The target was a YugN-like family protein, possibly just one domain of it.

Target sequence: MIFENTGLVGLQSDLLYLDESAEKAGFIRWQWEYYRATYDCKIEDSAGGGDYFLRVNTRAVEGKLEKPDAVLAIEAVYLGKATFPHGLEYESSVPQTVLNTAGERILELKRLLEA

Starting binder sequence: QIDLAGIEIEEDGEVIAYVDNNFFDAPEFDEDGILRMNNRVYLPDGTIARYHIVFRLEDDEVRVIRVER

The two are predicted to dock like this:
Amino acid sequence: MIFENTGLVGLQSDLLYLDESAEKAGFIRWQWEYYRATYDCKIEDSAGGGDYFLRVNTRAVEGKLEKPDAVLAIEAVYLGKATFPHGLEYESSVPQTVLNTAGERILELKRLLEA
Amino acid sequence: QIDLAGIEIEEDGEVIAYVDNNFFDAPEFDEDGILRMNNRVYLPDGTIARYHIVFRLEDDEVRVIRVER
Repeated sequence: MIFENTGLVGLQSDLLYLDESAEKAGFIRWQWEYYRATYDCKIEDSAGGGDYFLRVNTRAVEGKLEKPDAVLAIEAVYLGKATFPHGLEYESSVPQTVLNTAGERILELKRLLEA
Repeated sequence: QIDLAGIEIEEDGEVIAYVDNNFFDAPEFDEDGILRMNNRVYLPDGTIARYHIVFRLEDDEVRVIRVER
């Protein structure tokens, strides 16, 4: 599931502030290299329907991720269902409780990143 | 499109974790076909570890050439 109208895409932050803001909103920087990073928020379906990951993709627009003052821009926000033994799929319907949690995490991250 | 998902992470000859497909778009290799990444993974005991992984793209096939904690 792709979130197209969150207000997150295009927001920019230095890496240090982005890491701090993401952690406050329930994300962790999960995969990164010199010019890109993903931030994941795990959302468990308490009804036993599986695990979901709310993912925020970013790209460096200034500097490199080895530096805390690198500037990253958010490129995409999506929610995937965990698959066995690894990976995510993005086509399954998402339980409303998972959607509600994802929405709360998105709004909090947006609030923290907006000047 | 090249997908890193399912690439095995080994320690001492044993598969301990798999690389996730965290990027929606294709991974970006340099001119020599090298990609250096930090990857968090869930270990079998449910804890989180971070690996530095060096990937090499050769003839449209991805191989792991280095794994470090």

Every structure and binding outcome described here was predicted by computation, not measured.

The first design gave the binder valine in place of Ile2, lysine in place of Asn21 and serine in place of Arg66. Predicted binding improved. None of the new side chains held a steady target contact, so the explanation may lie in the binder's shifted position. Its Val15 now met the target's Pro85, its Tyr18 reached Gln31 and Gly87, and its Glu28 left the like-charged target Glu33, though also giving up a salt bridge to Arg59. This became the baseline.

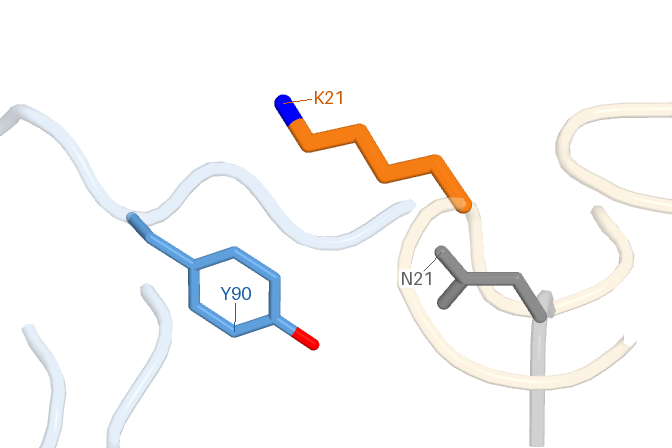
Lysine in place of Asn21 near target Tyr90, with the old binder overlaid on the new pose: old side chain gray, new one orange, target residues blue. Dashes in these pictures mark polar contacts in a single prediction; the description keeps to bonds found in a majority of the models.

With phenylalanine in place of Met37 and glutamate in place of Tyr42, the modelled interaction got stronger. Both sat on the binder's third strand. Phe37 kept methionine's contacts with the target's Gln31 and Glu33 and added Trp32. Glu42 traded tyrosine's contacts with the target's Trp30, Lys42 and Phe53 for a salt bridge to that lysine. Either the aromatic packing or the charge pair could have helped, and both mutations entered the baseline.

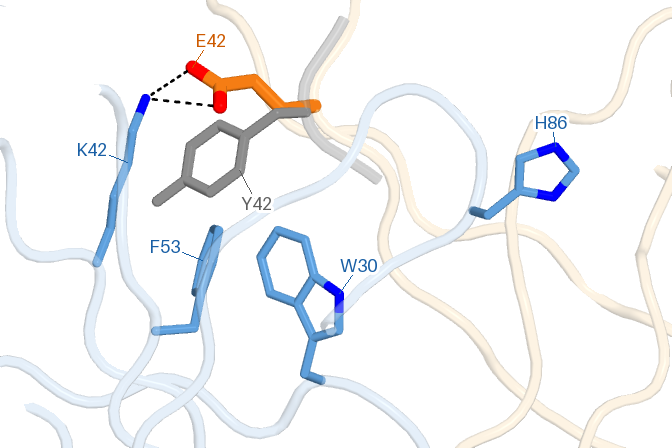
Glutamate in place of Tyr42, with target Trp30, Lys42, Phe53 and His86.

Next came asparagine in place of Glu28, aspartate in place of Asn39 and tyrosine in place of Arg40. Predicted binding fell sharply, and the binder could not be placed reliably. In the baseline, Glu28 had touched the target's Tyr35, Asn39 had hydrogen-bonded to Gln31, and Arg40 had lain against Ile28, Trp30 and Trp32. Disturbing the strand that paired with the target was a plausible cause. The baseline stayed.

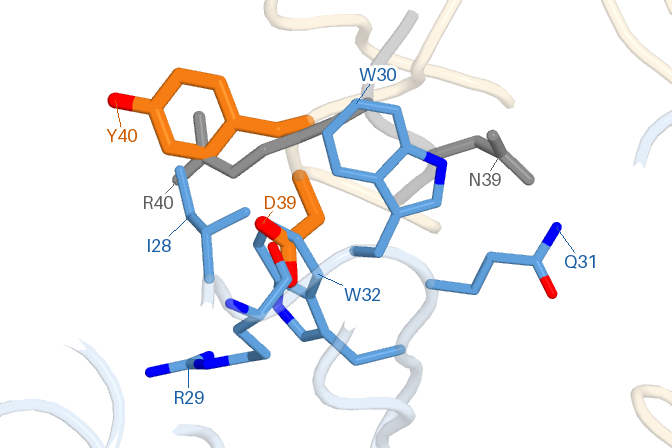
Tyrosine in place of Arg40 and aspartate in place of Asn39, overlaid on the earlier pose by target residues Ile28 to Trp32.

Leucine in place of Val19, with aspartate in place of Phe24, weakened the modelled interaction. Position 19 only grazed the target's Gln31 either way. The loop residue Phe24, however, had nestled among the target's Gln31, Trp32, Glu33, Arg36 and Thr38, and aspartate kept none of this. A small, charged side chain probably could not fill the ring's space. Both mutations were dropped.

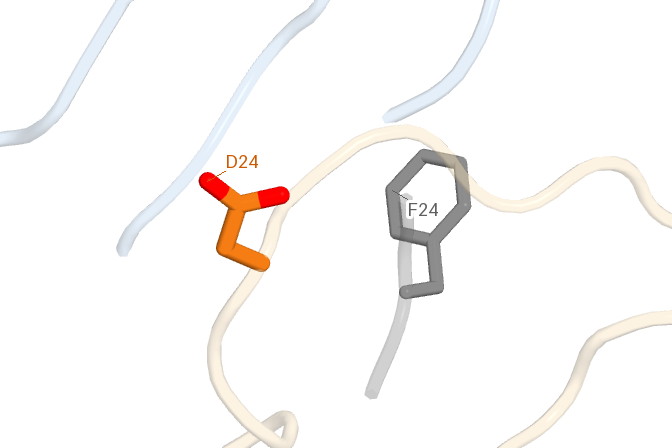
Aspartate in place of Phe24, with the old binder overlaid on the new pose and no target residue near enough to draw.

Glutamate in place of Pro27 and tryptophan in place of Arg40 greatly reduced predicted binding. The binder moved, and Trp40 merely brushed the target's Trp30, without arginine's hydrogen bonds to Arg29 and Trp30. Glu27 lost proline's faint contact with the target's Arg36. The bulky ring may have fitted poorly where a flexible chain had lain, and the baseline was kept.

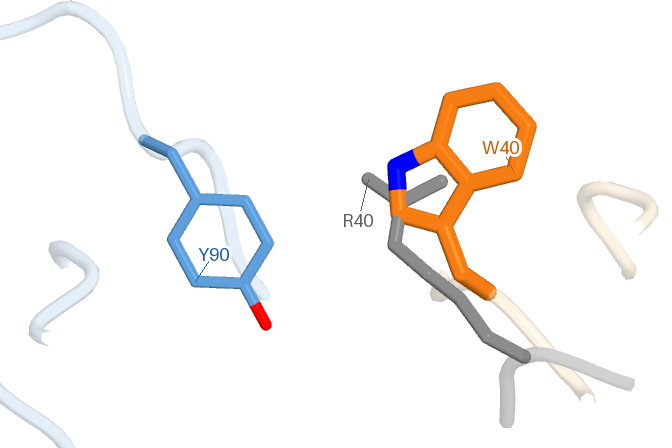
Tryptophan in place of Arg40, with target Tyr90 and the old binder overlaid on the new pose.

Aspartate in place of Phe24 returned, now with phenylalanine in place of Arg40, and the modelled interaction got much weaker. Asp24 again found no lasting partner. Phe40 preserved the backbone bonds to the target's Trp30 and touched both Trp30 and Trp32, but lost Ile28 and the hydrogen bond to Arg29's backbone. Arginine's reach and polar tip seemed to offer something a ring could not. Neither change was retained.

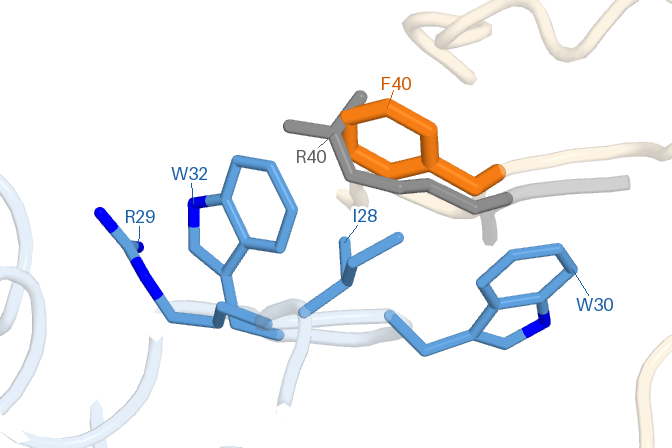
Phenylalanine in place of Arg40, with target Ile28, Arg29, Trp30 and Trp32.

The seventh design had valine in place of Ile16 and methionine in place of Ala17, and predicted binding was reduced. These second-strand positions went from skimming the target's Pro85 to skimming His86, which explained little. Elsewhere, binder Tyr18, Asp20 and Phe23 lost hydrogen bonds, though other contacts formed. The baseline stood.

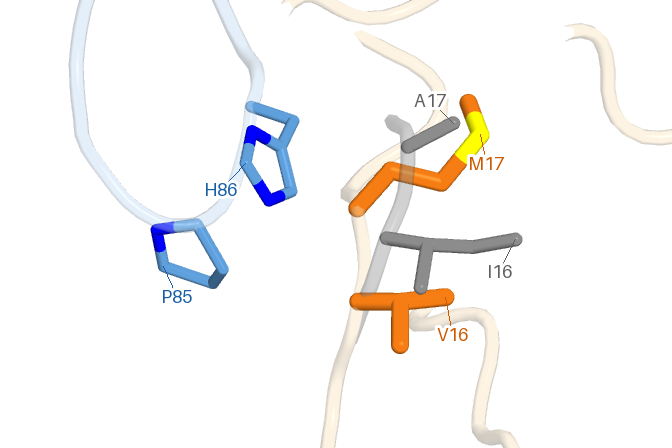
Valine in place of Ile16 and methionine in place of Ala17, with target Pro85 and His86.

With tryptophan in place of Tyr18, tyrosine in place of Glu28 and arginine in place of Ile48, predicted binding dropped steeply, leaving no trustworthy arrangement of the complex. The original residues had rested against the target's Gly87, Tyr35 and Trp30, respectively. Every replacement was larger, so crowding was possible, but no single mutation could be blamed. All were discarded.

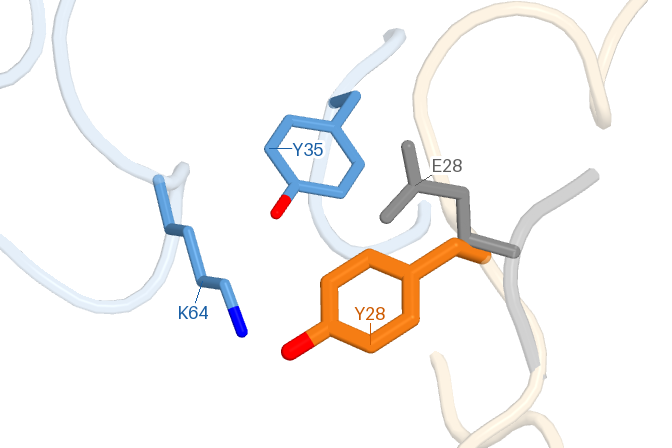
Tyrosine in place of Glu28, overlaid on the earlier pose with target Tyr35 and Lys64.

Phenylalanine in place of Tyr18 and methionine in place of Pro27 made the modelled interaction far weaker. Phe18 actually touched more of the target, adding Trp30, Pro85 and His86, while Met27 only grazed Glu33. But the binder shifted, and its Asp20 and Phe23 changed partners. Losing proline's rigidity may have unsettled that loop. The baseline remained.

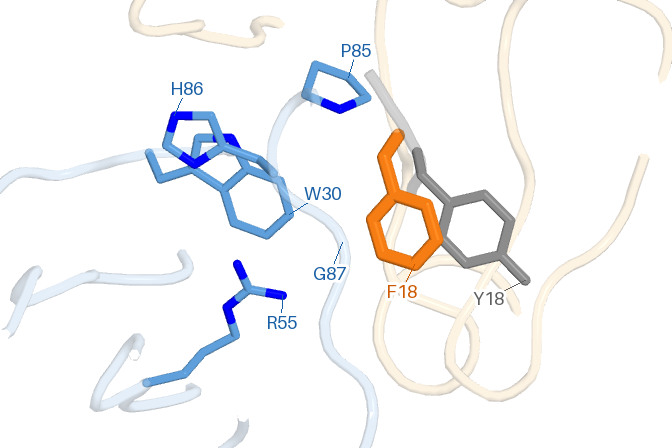
Phenylalanine in place of Tyr18, with target Trp30, Arg55, Pro85, His86 and Gly87.

Predicted binding was also much reduced by leucine in place of Val19 together with leucine in place of Phe37. Leu19 again hardly reached the target. Leu37 kept the target's Trp32 and Glu33 but lost Gln31, and the binder's Asp25 lost its salt bridge to target Arg36. Leucine perhaps covered this patch less well than a flat ring, and the design was set aside.

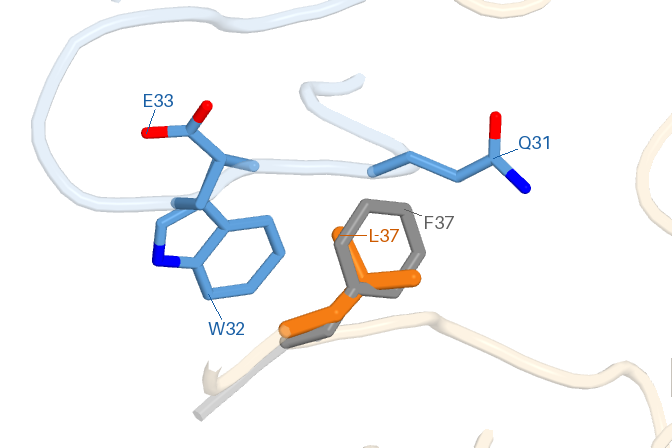
Leucine in place of Phe37, with target Gln31, Trp32 and Glu33.

Glutamine in place of Pro27 and isoleucine in place of Arg50 weakened the modelled interaction greatly, and no dependable pose emerged. Arg50, on the fourth strand, had lain against the target's Trp32, and arginine generally pairs well with aromatic rings. Losing that contact, or the loop's proline, could have been responsible. The baseline was unchanged.

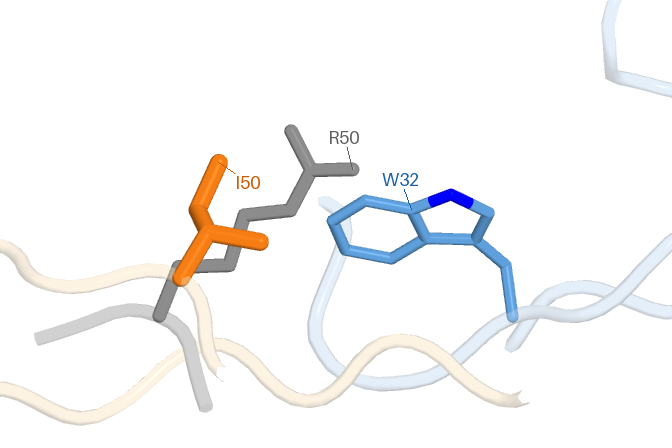
Isoleucine in place of Arg50, with target Trp32.

Then came serine in place of Asp3 and arginine in place of His52, and predicted binding improved. Neither position held a steady target contact before or after, and binder Phe23 even lost its hold on the target's Thr58 and a hydrogen bond to Arg36. The contacts did not explain the gain. This design became the baseline.

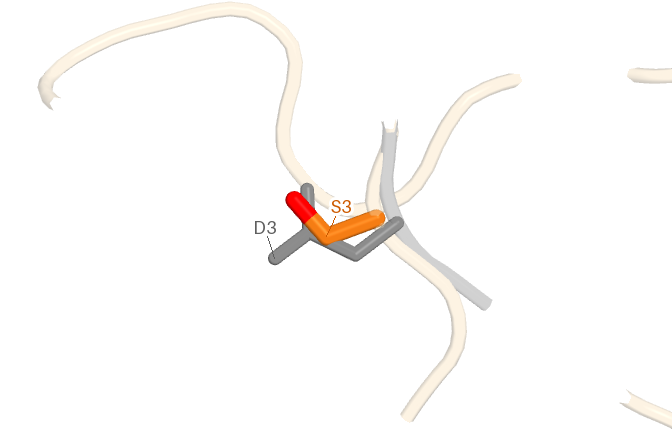
Serine in place of Asp3, with no target residue near enough to draw.

With phenylalanine in place of Val19 and aspartate in place of Glu28, the modelled interaction got much weaker. Phe19 settled against the target's Gln31. Asp28 kept the target's Tyr35 and gained a salt bridge to Arg36, but came near the negative Glu33. Meanwhile, binder Asp20 lost its links to target Gln31 and Arg55. Those losses and the repulsion may have outweighed the gains, and neither mutation was kept.

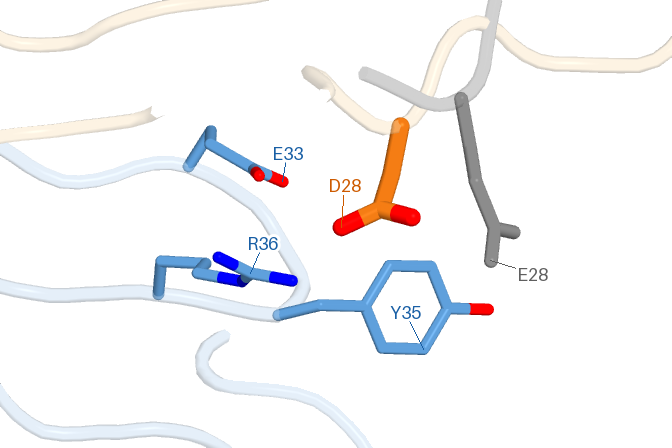
Aspartate in place of Glu28, with target Glu33, Tyr35 and Arg36.

Serine in place of Phe24, tyrosine in place of Pro27 and isoleucine in place of Asn39 together cut predicted binding sharply. Serine, like aspartate earlier, lost all of Phe24's contacts. Ile39 still touched the target's Gln31, but its nonpolar side chain could not hydrogen-bond to it. Tyr27's packing against the target's Glu33 and Arg36 apparently did not compensate, so the baseline held.

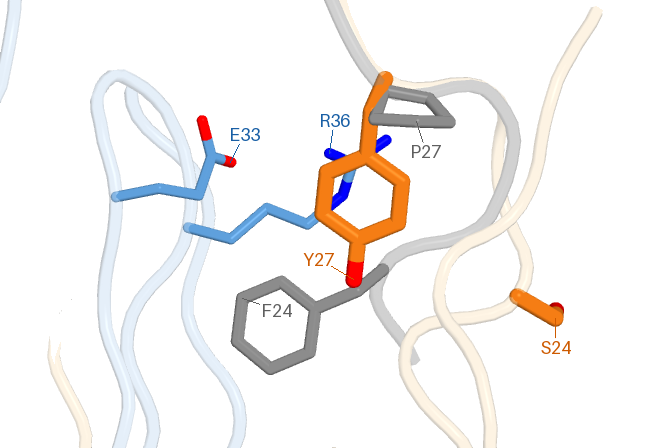
Serine in place of Phe24 and tyrosine in place of Pro27, with target Glu33 and Arg36 and the old binder overlaid on the new pose.

Methionine in place of Phe37, with glutamate in place of Arg50, left the modelled interaction far weaker. The binder shifted, and Met37 retained only the target's Gln31, losing Trp32 and Glu33. Glu50 still touched Trp32, though a negative group generally suits a ring's face less well than a positive one. Both changes may have loosened the grip on that tryptophan, and both were dropped.

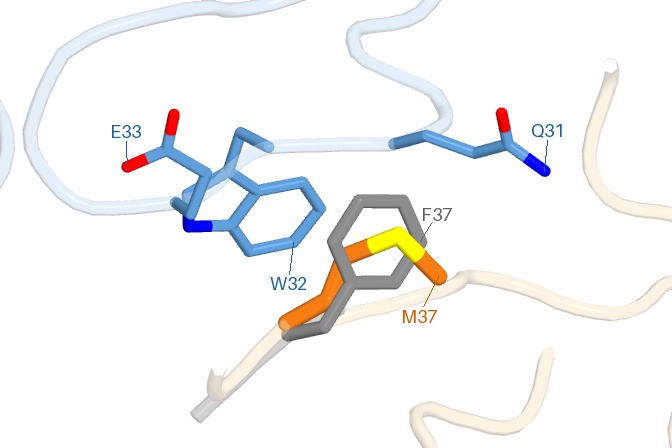
Methionine in place of Phe37, with target Gln31, Trp32 and Glu33.

Asparagine in place of Phe23, tyrosine in place of the binder's Arg36 and tyrosine in place of Phe37 greatly reduced predicted binding, and the binder's placement became uncertain. Phe23 had covered the target's Arg36, Thr38 and Asn57, while binder Arg36 had lain against target Tyr34. Removing the loop's ring was one possible cause among these changes. The baseline stayed.

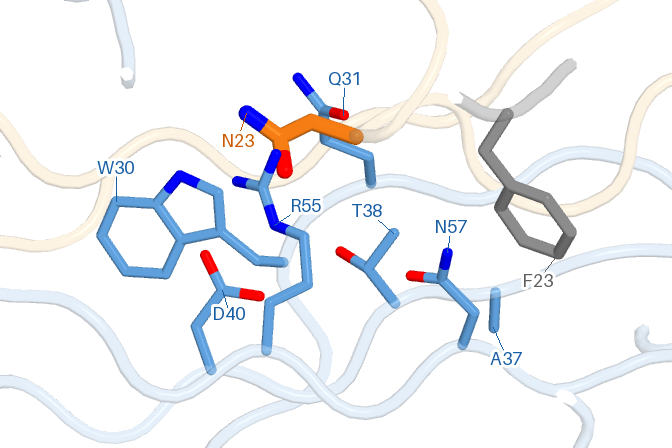
Asparagine in place of Phe23, overlaid on the earlier pose with target residues including Gln31, Thr38 and Asn57.

With leucine in place of Ile16, glutamate in place of Asp20 and histidine in place of the binder's Arg36, the modelled interaction got much weaker. His36 preserved the contacts with target Tyr34, but Leu16 lost a backbone hydrogen bond to His86. Glu20 kept the salt bridge to the target's Arg55 while losing hydrogen bonds to Gln31 and Tyr90, suggesting that side-chain length mattered as well as charge. These mutations were not adopted.

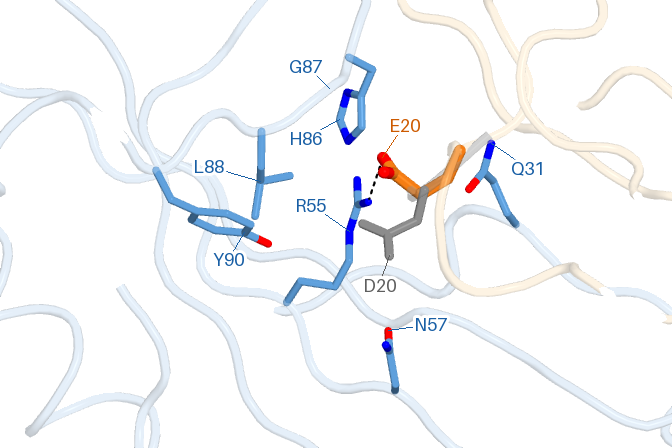
Glutamate in place of Asp20, with target residues including Gln31, Arg55 and Tyr90.

The best design overall was therefore the twelfth, carrying Val2, Ser3, Lys21, Phe37, Glu42, Arg52 and Ser66. Its predicted binding was greatly improved over the start, and its interface was modelled with confidence.

Final binder sequence: QVSLAGIEIEEDGEVIAYVDKNFFDAPEFDEDGILRFNNRVELPDGTIARYRIVFRLEDDEVRVISVER

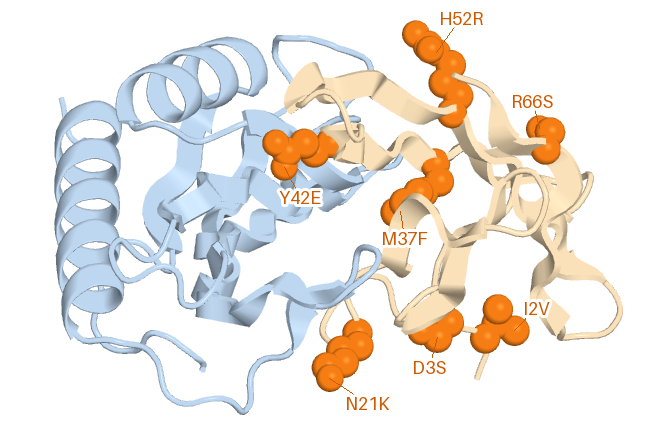
The final complex, with the target pale blue, the binder pale orange and side chains that differ from the start as orange spheres.

Because mutations always came in groups, the preferences at individual positions remained inferences. The predictions favored a binder strand paired, through the backbones of positions 38 and 40, with the target's Trp32 and Trp30. Along that strand they favored phenylalanine at 37, a hydrogen-bonding asparagine at 39, a long, flexible arginine at 40 and glutamate at 42 facing the target's Lys42. Beside it, the binder's hydrophobic Ile48 and positive Arg50 covered the same target tryptophans.

In the binder's loop, the predictions favored aromatic rings at 23 and 24 near the target's Arg36 and Thr38, short acidic residues at 20 and 25 for the target's Arg55 and Arg36, and proline at 27. They disfavored designs with rings at 40, small polar residues at 23 or 24, larger side chains at 19, or an acid drawn close to the target's Glu33. New local contacts were no guarantee of stronger predicted binding when established ones were lost.